Researcher: The binder covers a surface of strands, loops and helices on a DUF4031 domain-containing protein, where tryptophans lie among arginines and lysines.

The target sequence is: MTVYVDSLMSRGWKMRGHSVKNCHMFTDGDISELHDMAEAIGMKRSWFQNKRVPHYDLREVRRNDAIKLGAVSVTNREAVLIWRKMK

The starting minibinder, 93 residues long, is: QIPESELSPSEREARIQAEYRASGGPPGMVAPDSELGRVLQRVVRMLKAGKVDDAVRYLREQEVTFQPKHARAYFRKNGVSAATAAEVIRRMQ

Here is the predicted structure of the unmutated complex.
């Protein structure tokens, strides 16, 4: 069971002068493992992004909760290497 | 395209970082349960209703700023037409 979270990143979004940062949560295993983790950390299924890399977008608090429940934090490099295998 | 076996280690790393930015760090990444995420979903609803003036006013009231390419990606991901997205982005610059 391996659910990953990558680095918190800003993409130039600001609100009231404050950079907004997010990360991805994704899996290289069964998609049910991703959905189970999302539910455990309080995410709604409708927030699922069924894209080339199926994922959820997490704010920092959710990222921390996922790590506490066993998600593995990965670097940008590690994330790319995982995504390449999923093509 | 040049195979990675022909790249130096630093070139391979640069390609990985570029790939992260292009593929895995998706433009328009905003957590839906964040304050910004809620603001932007309201903006999307206004835009789909044709209320561009209202959307621009709301974004200014919320003091939201952005880089155009990330906003285009967000609006596209959320079903806003390219023409409408371009208009909102132009008015916010």
């Amino acid at each position: 069971m391996t659910v990953y979270v990558d680095s918190l990143m800003s993409r130039g979004w600001k609100m009231r002068g404050h950079s907004v940062k997010n990360c991805h949560m994704f899996t290289d295993g069964d998609i049910s493992e991703l959905h189970d983790m999302a539910e455990a950390i309080g995410m709604k299924r409708s927030w699922f992004q069924n894209k080339r890399v199926p994922h959820y977008d997490l704010r920092e608090v959710r990222r921390n909760d996922a790590i506490k429940l066993g998600a593995v934090s990965v670097t940008n490099r590690e994330a790319v290497l995982i995504w390449r295998k999923m093509k | 395209q040049i195979p990675e076996s022909e790249l130096s280690p630093s070139e391979r790393e640069a390609r990985i970082q570029a790939e992260y930015r292009a593929s895995g760090g998706p433009p328009g990444m905003v957590a839906p349960d964040s304050e910004l995420g809620r603001v932007l979903q309201r903006v999307v609803r206004m835009l789909k209703a044709g209320k561009v003036d209202d959307a621009v006013r709301y974004l200014r009231e919320q003091e939201v700023t952005f880089q155009p390419k990330h906003a285009r990606a967000y609006f596209r991901k959320n079903g806003v037409s390219a023409a409408t997205a371009a208009e909102v982005i132009r008015r916010m610059q």

Modeller: Every structure and binding outcome here is a computed prediction, and none is a laboratory measurement. Each trial makes one replacement in the parent sequence, meaning the best design so far.

Researcher: Does changing glycine 24 to alanine tend to improve or spoil binding?

Modeller: It seems to do neither in the prediction, so glycine stays. Either residue in this binder loop hydrogen-bonds to the target's His24 through its backbone, which may explain the tolerance despite some shifting contacts elsewhere.

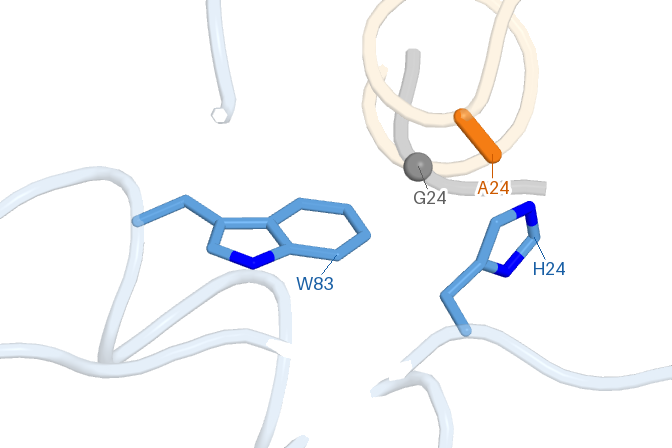
Glycine 24 to alanine beside target His24 and Trp83, with the old residue gray, the new orange and the target's blue. Here and below, any dashes link polar atoms that lie close in one sampled model; the text goes by what most predictions agree on, which may be fewer bonds.

Researcher: Does aspartate 33 to leucine undermine what the parent sequence already does well?

Modeller: Yes, it undermines predicted binding. Asp33, in a binder loop, rests against the target's Trp47 and Arg59 and forms salt bridges with Arg59 and Arg62. Leucine touches the target's Trp47 and Asp57 but cannot pair with either arginine, which is the likely cost.

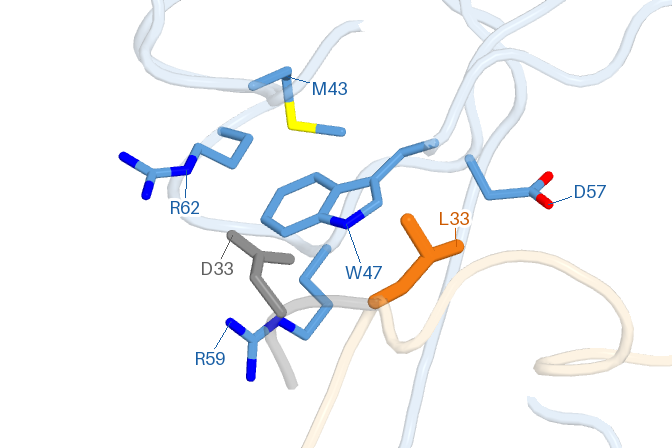
Aspartate 33 to leucine among target Trp47, Asp57, Arg59 and Arg62.

Researcher: Is it correct that serine 34 to alanine outperforms the parent sequence?

Modeller: No, predicted binding is on par. The loop serine only grazes the target's Arg59, while alanine settles against it, apparently too small a gain to matter.

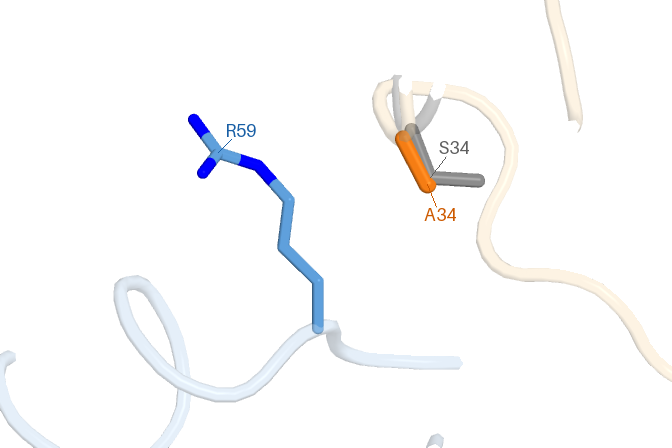
Serine 34 to alanine beside target Arg59.

Researcher: True or false: leucine 40 to proline would cost some binding.

Modeller: True, and the predicted loss is large. Leu40, in the binder's second helix, lies against the target's Trp13. The proline variant cannot be placed reliably on the target, so its contacts are unknown. Proline lacks the backbone hydrogen a helix needs and probably disrupts this one.

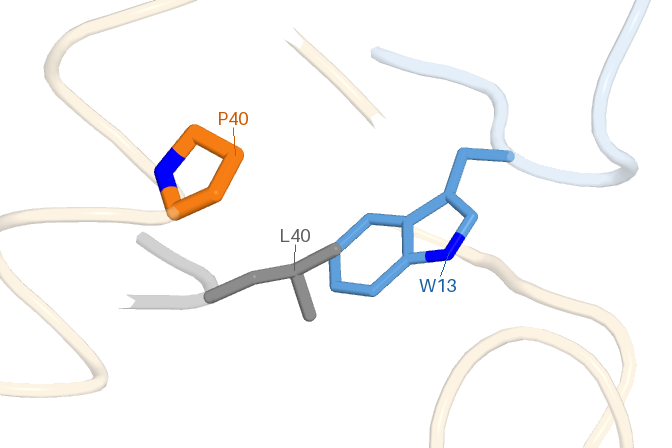
Leucine 40 to proline, with target Trp13.

Researcher: If built, would the glutamate 19 to glutamine variant beat the parent sequence?

Modeller: Probably not; they are predicted to be even. In the binder's first helix, Glu19 contacts the target's Val80 and forms a salt bridge with Arg84. Glutamine trades these for a hydrogen bond to Arg84, so the charge appears dispensable.

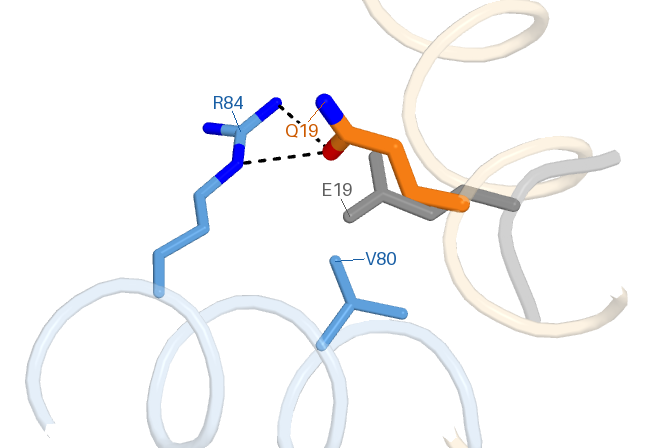
Glutamate 19 to glutamine near target Val80 and Arg84.

Researcher: What verdict would you give glutamate 63 to methionine?

Modeller: Neutral; computed binding is flat. Both residues lean on the target's Arg16 from a binder loop and bond with it backbone to backbone, an interaction that needs no acidic side chain.

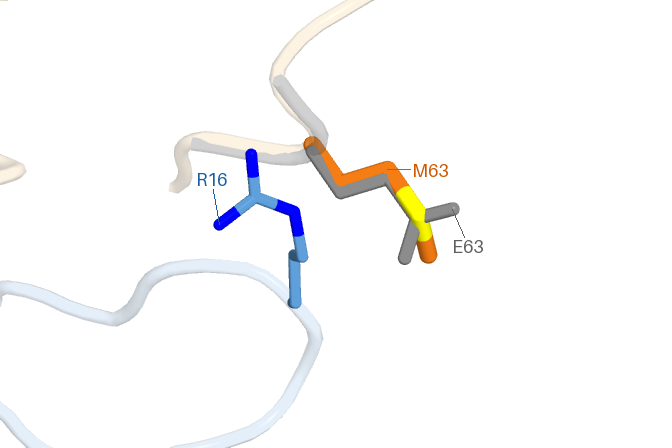
Glutamate 63 to methionine beside target Arg16.

Researcher: Does methionine 29 to serine tend to improve or spoil binding?

Modeller: It improves predicted binding, and Ser29 enters the parent sequence. The loop methionine presses against the target's Asn22, Cys23, His24 and Asp57, with a backbone hydrogen bond to Asn22. Serine only brushes this patch, while the binder's Ser23 gains contact with target Trp83. The contacts alone don't explain the gain; perhaps methionine is too bulky for this largely polar spot.

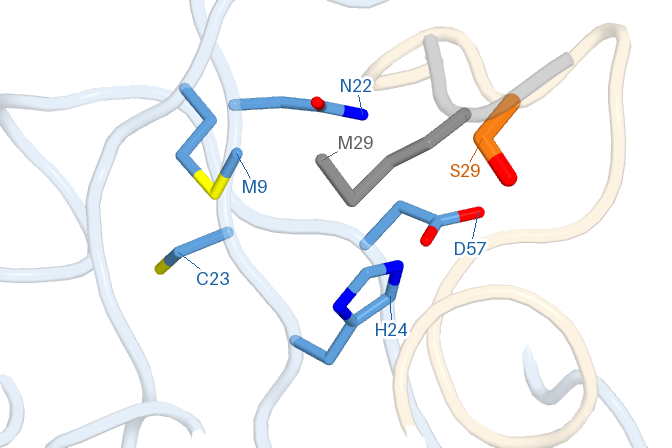
Methionine 29 to serine among target Asn22, Cys23, His24 and Asp57.

Researcher: Does serine 29 to threonine undermine the new parent sequence?

Modeller: Yes, modelled binding falls, so serine stays. Threonine turns serine's light touches into a backbone hydrogen bond with the target's Asn22 and packing against Asp57. Since serine beats both methionine and threonine, I infer that small size matters more here than added contact.

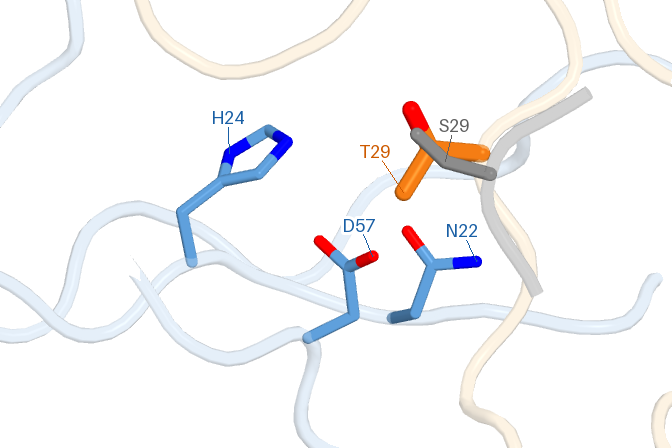
Serine 29 to threonine near target Asn22, His24 and Asp57.

Researcher: Is it correct to say that alanine 31 to asparagine outperforms the parent sequence?

Modeller: No, it is predicted to underperform. The loop alanine nestles against the target's Leu58 and Arg59. Asparagine instead hydrogen-bonds to target Asn22 and the backbone of Asp57, and the binder's Asp33 stops packing against Arg59. The new bonds may not repay the loss of that close fit.

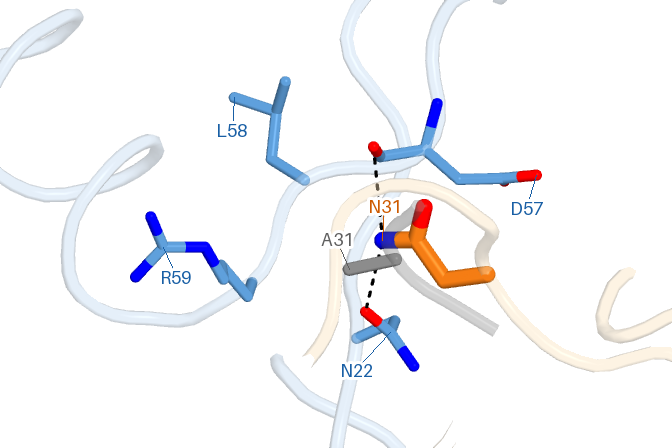
Alanine 31 to asparagine among target Asn22, Asp57, Leu58 and Arg59.

Researcher: True or false: glutamine 17 to lysine would cost some binding.

Modeller: False; predicted binding is retained. Gln17, in the binder's first helix, hardly reaches the target's Asn76, and lysine finds no lasting partner, so there seems little to lose.

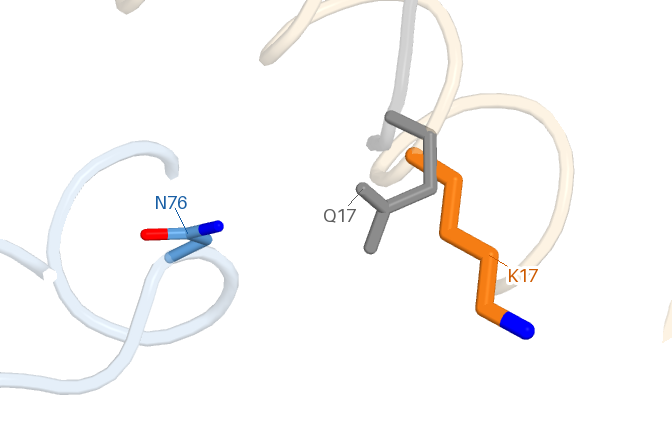
Glutamine 17 to lysine near target Asn76.

Researcher: Would a glutamate 35 to alanine variant beat the parent sequence?

Modeller: Probably not; the prediction has them level. Glu35, in the binder's second helix, touches the target's Met15 and pairs with Arg16. Alanine keeps the Met15 contact but loses the salt bridge. A new hydrogen bond from the binder's Gln62 to that arginine may compensate.

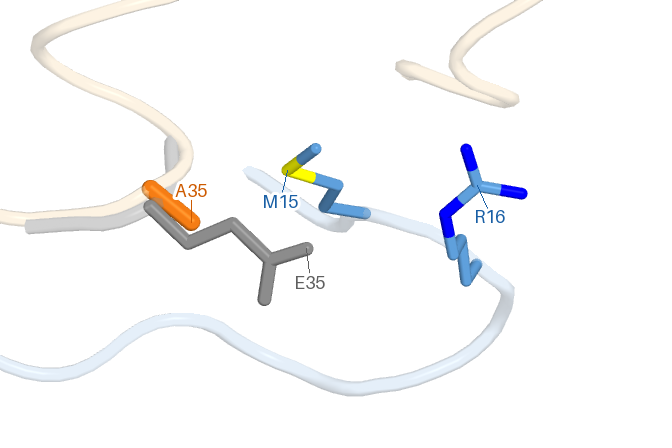
Glutamate 35 to alanine beside target Met15 and Arg16.

Researcher: What is your verdict on glycine 24 to alanine, now that Ser29 is present?

Modeller: Neutral again; expected binding is flat, and glycine remains. The loop keeps its backbone hydrogen bond to the target's His24, and the added methyl group touches that histidine without evident benefit.

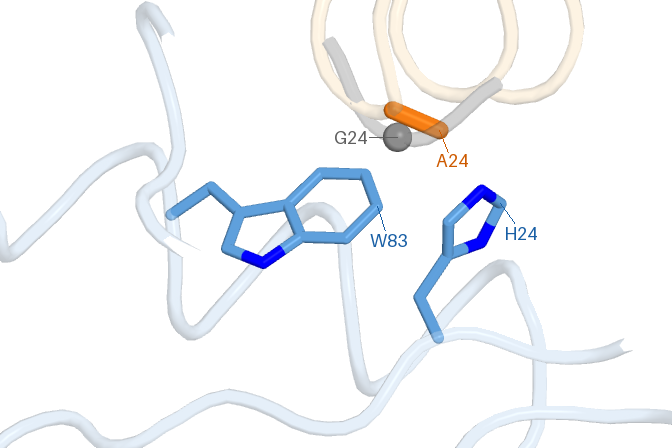
Glycine 24 to alanine near target His24 and Trp83.

Researcher: Could you tell me whether glutamine 67 to glutamate improves or spoils binding?

Modeller: Neither, according to the prediction. Both loop residues lie against the target's Gly12 and share a main-chain hydrogen bond with it. The added charge finds no partner.

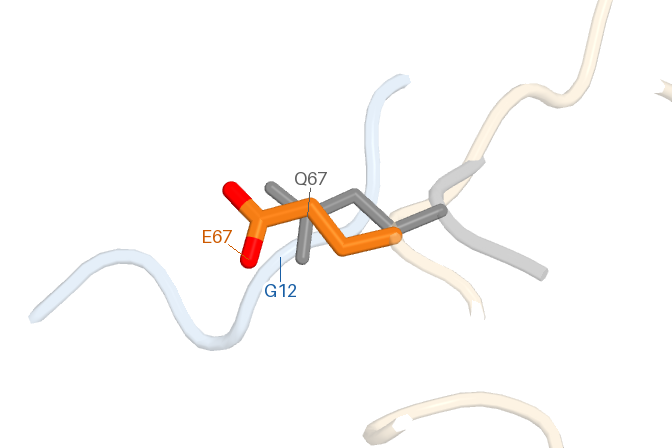
Glutamine 67 to glutamate beside target Gly12.

Researcher: Does histidine 70 to asparagine undermine the parent sequence?

Modeller: No, its modelled binding keeps pace. His70, in the binder's fourth helix, contacts the target's Arg11 and Gly12 and hydrogen-bonds to the Arg11 backbone. Asparagine loses the packing against Arg11 but preserves the bond and the Gly12 contact, which apparently suffices.

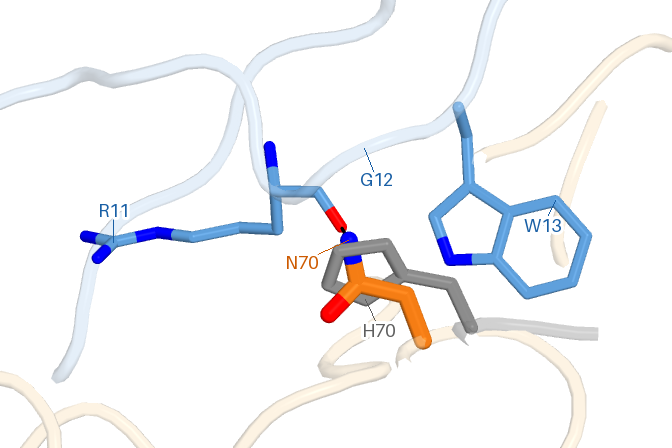
Histidine 70 to asparagine near target Arg11, Gly12 and Trp13.

Researcher: Is it correct that valine 30 to glutamine outperforms the parent sequence?

Modeller: No, it underperforms in the prediction. Both loop residues touch the target's Trp13, so the contacts offer no clear explanation. A compact, nonpolar valine plausibly suits the aromatic ring better than a flexible, polar glutamine.

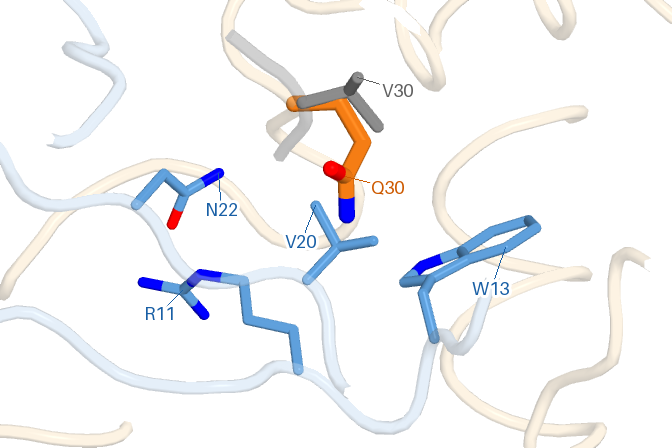
Valine 30 to glutamine among target Arg11, Trp13, Val20 and Asn22.

Researcher: True or false: glycine 25 to isoleucine would cost some binding.

Modeller: False; it gains predicted binding, and the replacement is kept. The loop glycine merely skims the target's Arg11 and His24, whereas isoleucine fits against His24, Val53, His55 and Trp83. The binder's Gly24 loses its hydrogen bond to target His24, while Ser29 gains one to target Asn22. Covering this largely aromatic patch with a nonpolar side chain probably drives the improvement.

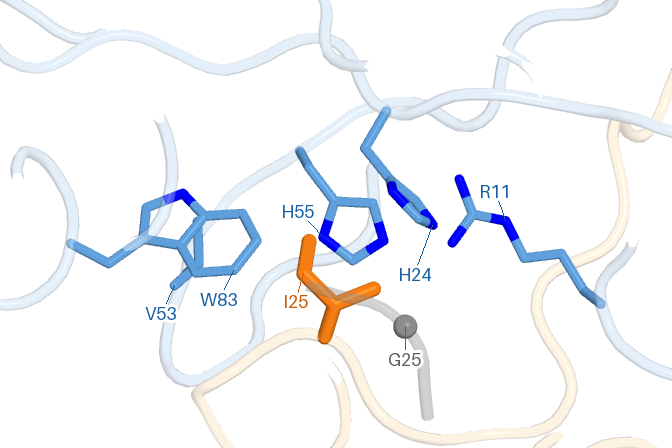
Glycine 25 to isoleucine among target His24, Val53, His55 and Trp83.

Researcher: Which design is best overall?

Modeller: The one combining methionine 29 to serine with glycine 25 to isoleucine. It is predicted to bind far better than the start, and its interface is modelled with confidence.

Its sequence is: QIPESELSPSEREARIQAEYRASGIPPGSVAPDSELGRVLQRVVRMLKAGKVDDAVRYLREQEVTFQPKHARAYFRKNGVSAATAAEVIRRMQ

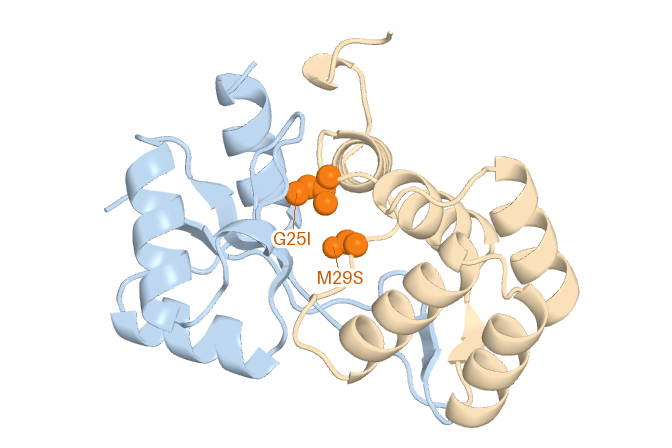
The final complex, with the target pale blue, the binder pale orange, and the Ile25 and Ser29 side chains as orange spheres.

Researcher: What does this target want from a binder?

Modeller: The predictions favor a closely fitted binder loop: a substantial nonpolar side chain at 25 for the patch around target Trp83, a small one at 31, and an acidic one at 33 for target Arg59 and Arg62. At 29 they favor serine, which in the final model hydrogen-bonds to target Asn22, His24 and Asp57.

Around the target's Trp13, they favor nonpolar cover, supplied by the binder's Val30, Leu36, Leu40, Val64, Phe66, Ala71 and Tyr74, though only 30 and 40 are varied here. Binder positions 63, 65 and 67 pair their backbones with target Arg16, Lys14 and Gly12, and the untested Tyr20 reaches target Asp6, Val80 and Trp83.

Binder positions 17, 19, 24, 34, 35, 63, 67 and 70 tolerate the replacements tried, though none is carried forward. The predictions argue against enlarging Ser29 or Ala31, making Val30 polar, removing the charge of Asp33 and, above all, putting proline into the helix at 40.